# Fitting a minibinder to a Fibrobacter thioester dehydrase

How do you cover a surface that mixes oily side chains, charges and backbone groups looking for hydrogen bonds? That is the problem posed by our target, a thioester dehydrase family protein from Fibrobacter, or possibly one domain of it. Its site offers aromatic rings at F49, W60 and F63, an acid at E64, and a strand running through I90 and M91.

Here is the target: MTEVFDTKDLVSELVPHKGKMLLLNRVRDYDLKENSITTEIDIACDNMFYEDELGGVPVWVAFEYMAQSVSALSGICGRAKGEKPKTGFIMSVSGFKADVPVFKEGETVVVNVLENIRMDKAVTFEGFATVNGTLAVTAKLNTVEVDDPKSSLNLN

And here is our 89-residue starting minibinder: MTREETIEVFRYLLEKALERYREVYGEELTVEELLDGAPFFDILTYEGEKYAVKIVNRFMIVMKGENGEMEFVFQAYVDENGNFYILYS

Co-folded model of the target and the binder:
Amino acid sequence: MTEVFDTKDLVSELVPHKGKMLLLNRVRDYDLKENSITTEIDIACDNMFYEDELGGVPVWVAFEYMAQSVSALSGICGRAKGEKPKTGFIMSVSGFKADVPVFKEGETVVVNVLENIRMDKAVTFEGFATVNGTLAVTAKLNTVEVDDPKSSLNLN
Amino acid sequence: MTREETIEVFRYLLEKALERYREVYGEELTVEELLDGAPFFDILTYEGEKYAVKIVNRFMIVMKGENGEMEFVFQAYVDENGNFYILYS
């Protein structure tokens, strides 16, 4: 039975982000078998990164939309198992390419992230951001799922 | 960037992140509280250049956009004993 996370209050239960720093408005869909999630962000003038000069939010923020989407997916996975969300963080981003400079006020950014490669705790996600049915941003996010951040440094 | 330049940018961005946290949440944090706290993200300026900065689990990830692309500038980690690790992309 699929849980619903269609408000910001409900999304806040999935992630450690607080207040204005939580950028996601809702989870549209997720697939724990494929380890994928689709989220939505409503661009409005009260958004933390909204710039009046641009009439919207700078496209670089899509990186954070994707990162928070991975975090939300981890939160959903943890809830399904009766566990706390795993601590995950981005080790690198590659191939970030944007075809627009700004997400305009009134647009809804649809973000999809899906697992591409998993090597134990190291997971690469493909990320996509779509506006008005047109792909606007693509990226690959290299992440690590750990309980102890120091172990991700591979200091051996 | 040299290691020394990276450390200087890192320290500056930490201070700017603390200022921004205060602006957004109205709370004063120590550096340790920011590093160990809830995830932080912002676009911060150093010497006229804008950087996308994420702080989570004692990591700082610094990125810069150019021509519709984004690249890591550096990634840094500070352990609980104050040992400083710089990771480059």
């Amino acid at each position: 039975m699929t849980e619903v996370f269609d408000t910001k209050d409900l999304v806040s239960e999935l992630v450690p982000h607080k207040g204005k720093m939580l950028l996601l408005n809702r989870v549209r869909d997720y697939d724990l078998k494929e380890n994928s999630i689709t989220t939505e962000i409503d661009i409005a003038c009260d958004n933390m990164f909204y710039e009046d000069e641009l009439g919207g939010v700078p496209v670089w923020v899509a990186f954070e939309y994707m990162a928070q989407s991975v975090s939300a997916l981890s939160g959903i996975c943890g809830r399904a198992k009766g566990e706390k969300p795993k601590t995950g963080f981005i080790m690198s981003v590659s191939g970030f390419k944007a075809d627009v400079p700004v997400f305009k006020e009134g647009e809804t950014v649809v973000v999809n992230v899906l697992e591409n490669i998993r090597m134990d705790k190291a997971v690469t996600f493909e990320g996509f951001a779509t506006v008005n049915g047109t792909l606007a941003v693509t990226a690959k996010l290299n992440t690590v799922e750990v309980d102890d951040p120091k172990s991700s440094l591979n200091l051996n | 960037m040299t290691r020394e330049e990276t450390i200087e940018v890192f320290r500056y961005l930490l201070e700017k992140a603390l200022e921004r946290y205060r602006e957004v949440y109205g709370e004063e944090l120590t550096v340790e509280e920011l590093l160990d706290g809830a995830p932080f993200f912002d676009i911060l300026t150093y010497e006229g250049e804008k950087y996308a900065v994420k702080i989570v689990n004692r990591f700082m990830i610094v990125m810069k956009g150019e021509n519709g692309e984004m690249e890591f500038v550096f990634q840094a980690y500070v352990d609980e004993n104050g040992n400083f690790y710089i990771l480059y992309s």

Every structure and outcome you meet here is computed, and none is measured in an assay. Each variant makes replacements in the incumbent, the best binder so far, and is compared with it.

## 1. K54R, F59Q, E66K

Grafting these replacements onto the starting design loosens its predicted grip. On binder strand 2, R54 keeps lysine's salt bridge to target E64. On strand 3, F59 touches target F89, P149 and L153, whereas Q59 reaches only F89. That lost nonpolar cover is a plausible cost, though K66 also gives up a faint contact with target W60.

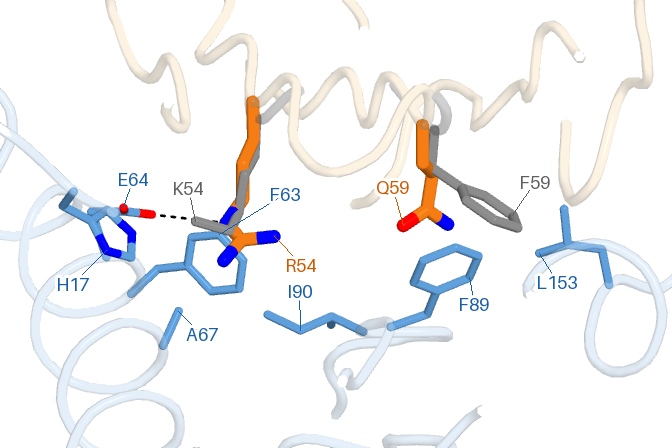
K54R and F59Q near target E64, F89 and L153, with old side chains gray, new ones orange and target residues blue. Each close-up shows one of several predicted models, with close polar atoms joined by dashes; some don't hold up in repeat predictions, and the text doesn't count them.

## 2. D42K, K54E, Y77L

Here, predicted affinity falls far below the incumbent's. Binder E54 trades the salt bridge for a negative charge beside target E64, so repulsion is our leading suspect. But on strand 1, K42 also slips almost clear of target F49. On strand 4, L77 still meets target L153.

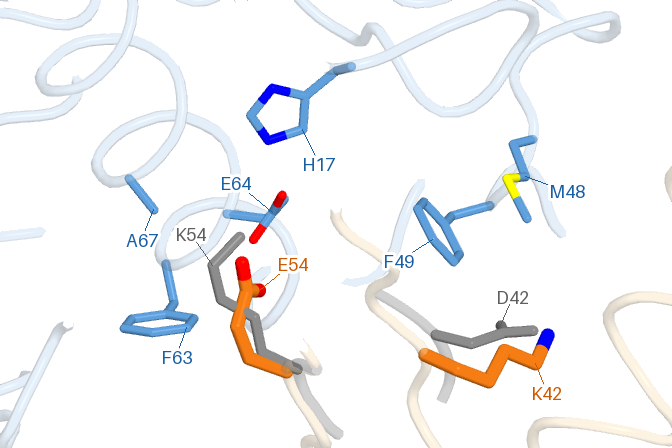
K54E and D42K with target F49, F63 and E64.

## 3. N57Q, I61Y, D79Y

With these in place, the binder is predicted to underperform the incumbent badly, and no reliable pose emerges. In the incumbent, loop residue N57 touches target P149, I61 on strand 3 rests against target I90, and D79 has no lasting contact. Tyrosine may be too bulky at 61, but we have no new contacts to check.

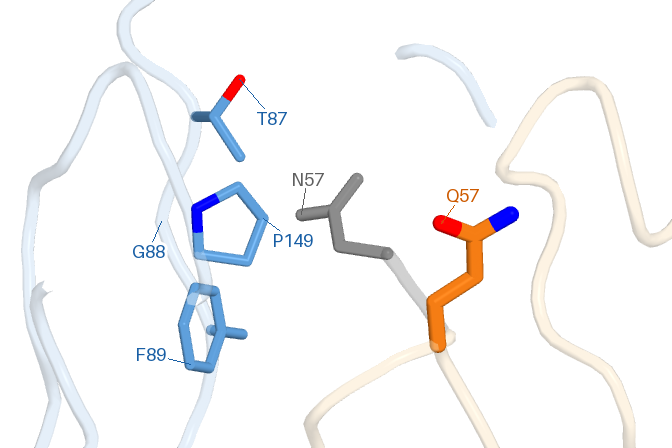
N57Q, overlaid on the earlier design's pose, with target T87, G88, F89 and P149.

## 4. A38V, E66K, E69G

Following these replacements, the complex shows weaker predicted binding. In its binder loop, V38 meets target K18 just as alanine does. Position 69 grazes target W60 and F96 either way, and K66 again loses a marginal touch on W60. These small contact changes don't explain the decline.

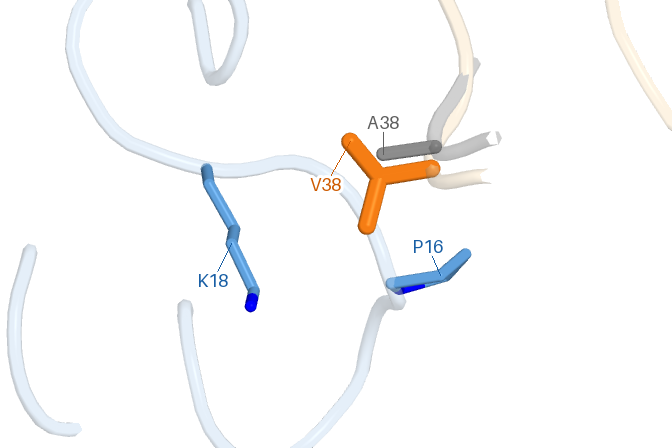
A38V beside target P16 and K18.

## 5. P39A, F59V, Y77F

This variant is predicted to be a far worse binder than the incumbent. Short, branched V59 keeps target F89 but misses P149 and L153, although binder F77 now reaches both. A39 retains proline's contacts with target P16 and H17, but may leave the binder loop less rigid. Either loss could matter.

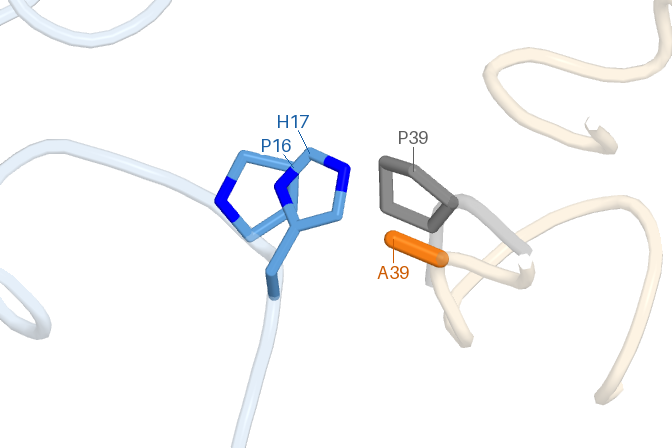
P39A beside target P16 and H17.

## 6. F41R, V56I, L87W

Grafting on this set greatly weakens the predicted grip and leaves no dependable pose. Consider what it removes: F41, on binder strand 1, nestles among target F49, V61, F63 and E64. Arginine's charge may suit that largely nonpolar patch poorly. Yet we are also enlarging binder L87, against target L153, and V56, which brushes target F89.

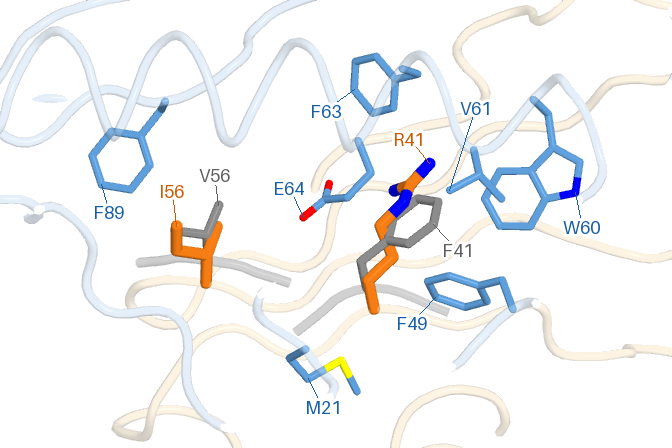
F41R and V56I with target F49, F63, E64 and F89.

## 7. G65L, G68L, F74H

Predicted affinity now improves on the incumbent's. Glycine has no side chain to bury, and leucine supplies one. On binder strand 3, L65 settles against target W60, which glycine only skims. Loop residue L68 keeps the backbone hydrogen bond to target A98 and adds packing on A98, V100 and P101. Position 74 makes no stable contact before or after, so the leucines probably account for the gain. We carry all three forward.

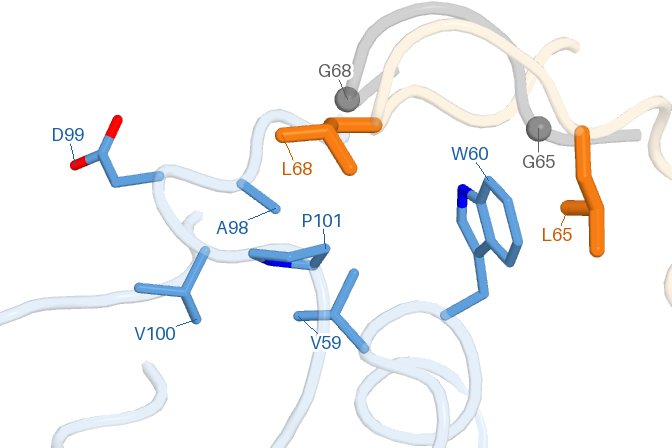
G68L and G65L with target W60, A98, V100 and P101.

## 8. Y25R, M63Q, M70Y

With these in place, the binder is expected to underperform the new incumbent. On helix 1, R25 loses tyrosine's packing on target K20 and its hydrogen bond to the M21 backbone. Binder Q63 leaves target F63 but bonds to the V93 backbone. On strand 4, Y70 keeps methionine's partners and bonds to the target W60 backbone, while binder L68 loses its backbone bond. The new hydrogen bonds apparently don't cover the losses.

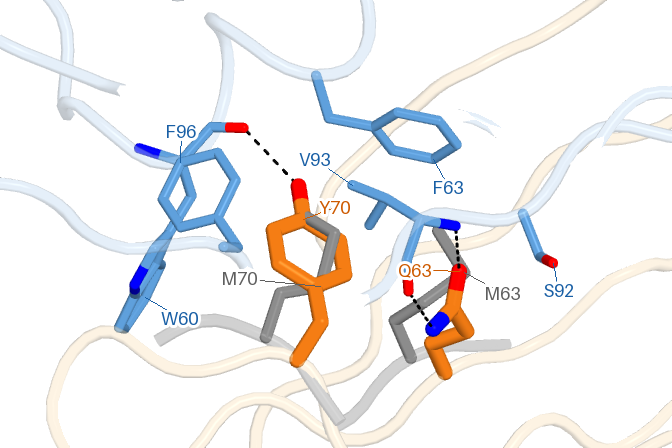
M70Y and M63Q with target W60, F63, V93 and F96.

## 9. F59M, M63F, E69F

Following these replacements, modelled binding is essentially unchanged, and the incumbent stays. Binder M59 loses target P149 but holds F89 and L153, so a long nonpolar chain seems able to stand in for the ring. The binder's new F63 preserves packing on target F63 and V93. Position 69 bonds to target W60 through its backbone, which survives the swap.

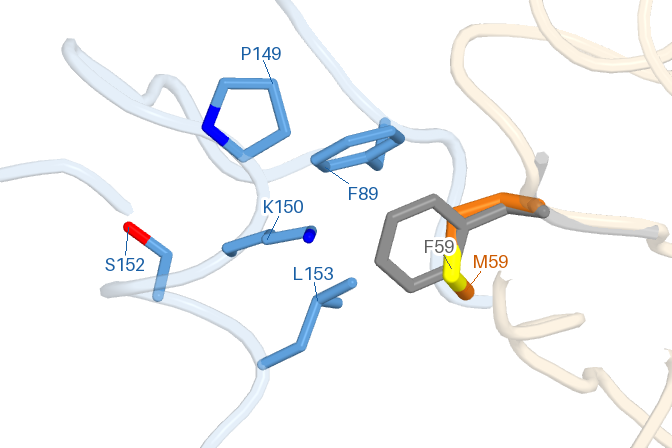
F59M with target F89, P149 and L153.

## 10. F41E, F59Y, L87F

Against the target, this variant is predicted to bind far worse than the incumbent. Binder E41 abandons target F49 and F63 and brings its charge close to E64, so it probably pays in both packing and repulsion. Meanwhile, Y59 loses target P149, and F87 on strand 5 loses target L153.

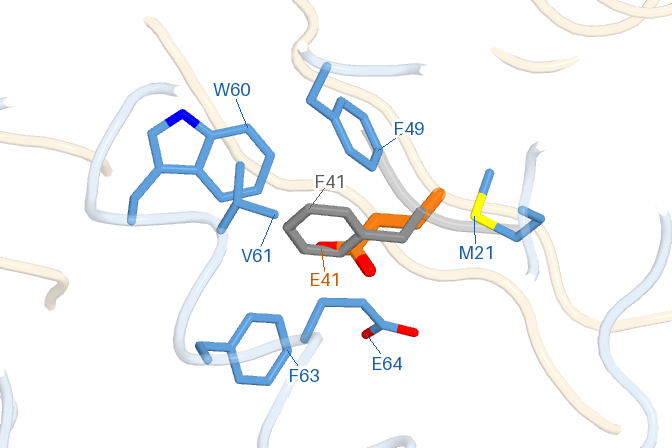
F41E with target F49, F63 and E64.

## 11. F41Y, F59Y, M63Y

Grafting on these tyrosines leaves the predicted grip about the same, so we keep the incumbent. Binder Y41 preserves the ring's packing and hydrogen-bonds to the target W60 backbone. Y59 and Y63 bond to the backbone at target P149 and V93, respectively, while giving up some packing. Notice that F59Y is tolerated here, which points the previous decline toward its companions.

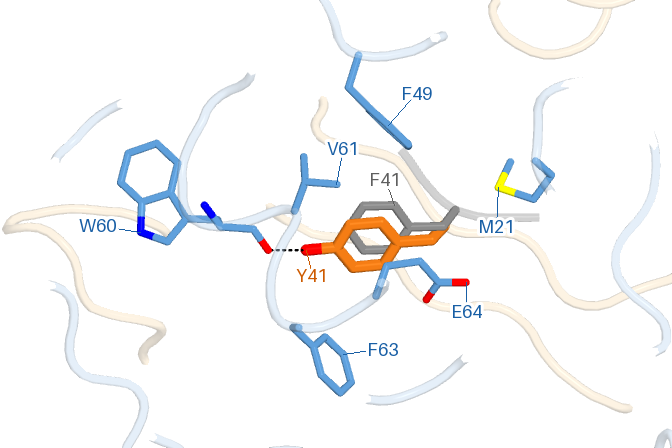
F41Y with target F49, W60, F63 and E64.

## 12. R3L, F41T, Q75F

Predicted affinity holds at about the incumbent's level, and nothing is carried forward. Binder T41 still touches target F49, F63 and E64, adds M21, and hydrogen-bonds to E64. So a ring seems optional here, although F75 on strand 4 may compensate by packing on target M91. Binder position 3 stays out of contact.

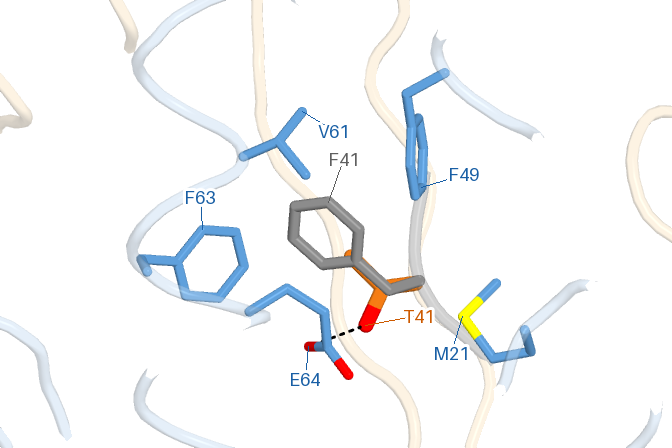
F41T with target M21, F49, F63 and E64.

## 13. I43M, M63E, M70H

With these in place, the binder is predicted to fall far short of the incumbent. Binder M70 lies among target W60, F63, V93 and F96, but the more polar H70 holds none of them. E63 loses target V93 and scarcely reaches F63, while M43 keeps isoleucine's contact with target W60. Uncovering this hydrophobic cluster is the likely cost.

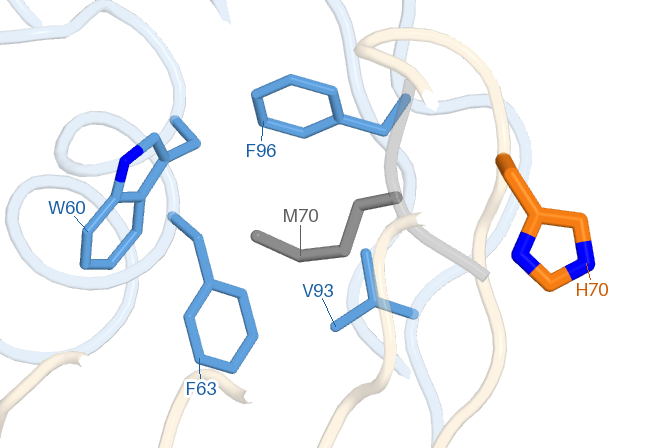
M70H with target W60, F63, V93 and F96.

## 14. T6V, N57E, I61T

Following these replacements, the complex shows improved predicted binding. Binder E57 leaves target P149 to hydrogen-bond with T87 and pack on T87 and V146. T61 exchanges packing on target I90 for a hydrogen bond to the M91 backbone, a natural job for a small hydroxyl side chain. Binder F59 shifts from target F89 to I90, and position 6 remains out of contact. We can't divide the credit, and all three enter the incumbent.

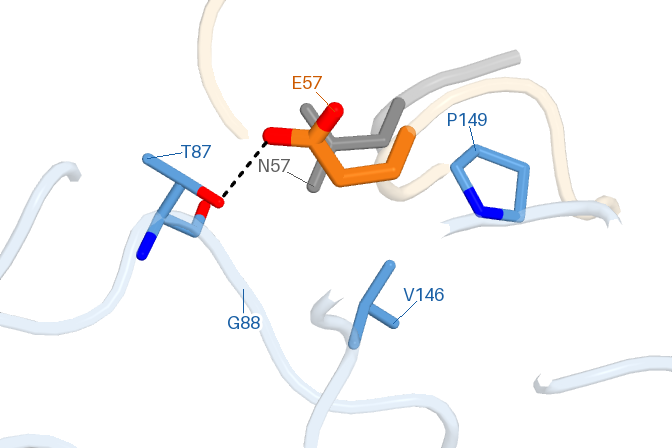
N57E with target T87, G88, V146 and P149.

## 15. P39D, L65I, Q75P

This variant is predicted to be a much poorer binder than the incumbent. Binder D39 gains a hydrogen bond to target H17 but loses P16, while I65 still covers target W60. P75 packs on target M91, yet proline lacks a backbone NH and may disrupt binder strand 4. The trouble could therefore lie partly in the fold.

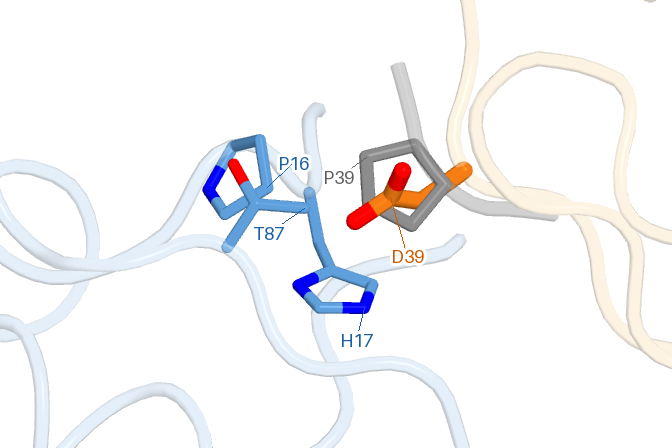
P39D with target P16, H17 and T87.

## 16. K54L, F59L, T61Y

Grafting these onto the incumbent sharply loosens its predicted grip. The pose shifts, and none of the new side chains holds a contact. Gone are binder K54's salt bridge, F59's packing and T61's bond to target M91. Tyrosine at 61 again accompanies a disturbed pose, consistent with crowding, though we never see it alone.

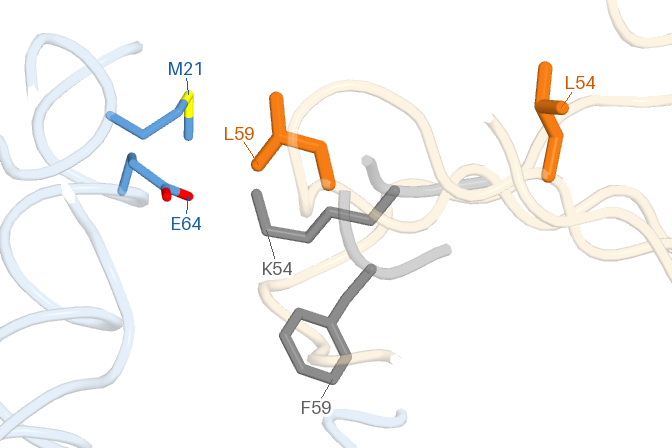
F59L and K54L, with the old binder overlaid on the new pose, alongside target M21 and E64.

## 17. K54M, L65E, L68Q

Predicted affinity drops far below the incumbent's. Binder M54 still touches target F63 but cannot form a salt bridge with E64. Q68 hydrogen-bonds to the target A98 backbone but loses leucine's packing on A98, V100 and P101. E65 keeps contact with target W60, now placing a charge against the ring. Each change plausibly contributes.

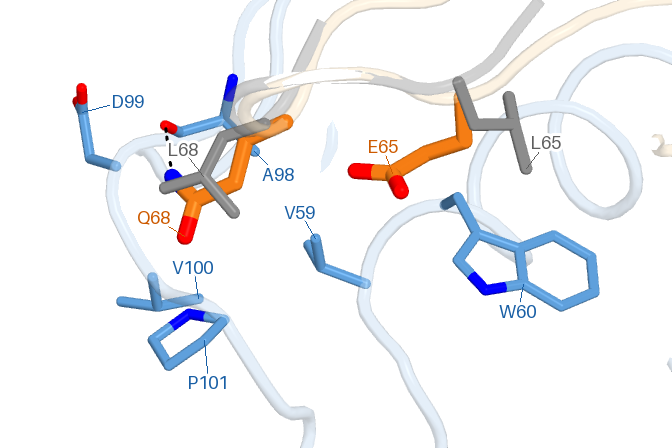
L68Q and L65E with target W60, A98, V100 and P101.

## 18. A38P, E57D, L65V

With these in place, the binder is expected to roughly match the incumbent, which stays. Binder P38 still meets target K18, and V65 still covers target W60. The shorter D57 loses target T87 and V146 and only brushes G88 and P149. Those glutamate contacts therefore look dispensable, hinting that I61T may matter more in variant 14.

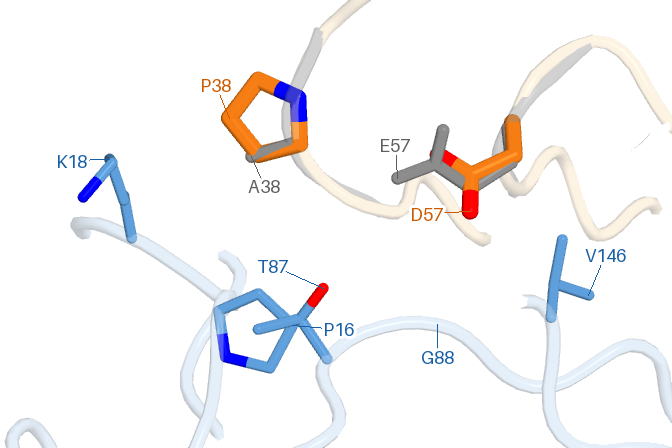
E57D and A38P with target K18, T87, G88 and V146.

## What this target asks of a binder

The best design is variant 14, carrying T6V, N57E, I61T, G65L, G68L and F74H. It is predicted to bind far better than the start, with a confidently modelled interface.

Here is its sequence: MTREEVIEVFRYLLEKALERYREVYGEELTVEELLDGAPFFDILTYEGEKYAVKIVERFMTVMKLENLEMEFVHQAYVDENGNFYILYS

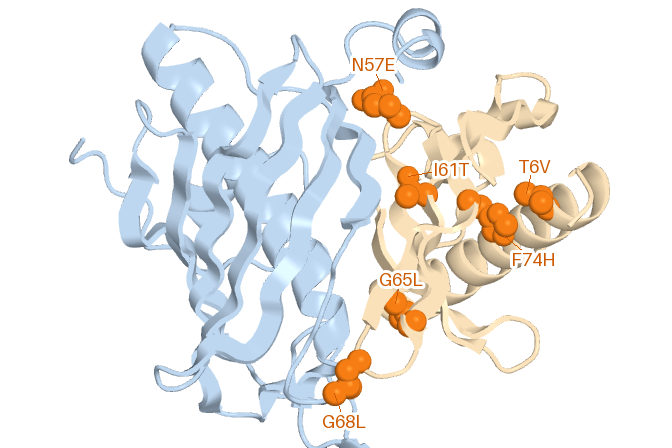
The whole final complex, with the target pale blue, the binder pale orange and side chains that differ from the start as orange spheres.

Because replacements come in groups, our lessons are inferences. The predictions favor nonpolar cover for the target's hydrophobic patches: leucine or valine at binder 65 against target W60, leucine at 68 against target V100 and P101, and methionine at 70 among the target's aromatics. Binder 59 and 63 accommodate methionine, phenylalanine or tyrosine, while 41 takes phenylalanine, tyrosine or threonine.

They also favor well-placed polar groups: lysine at binder 54 opposite target E64, and threonine at 61 beside the target M91 backbone. At binder 57, either acid serves. Binder Y25, P39 and L87 look worth keeping.

Finally, the predictions argue against acids facing target E64, charges at binder 41, 63 or 65, tyrosine at 61, shorter side chains at 59, and proline at strand position 75. Above all, they favor hydrogen bonds that leave the hydrophobic cluster around target W60 and F63 covered.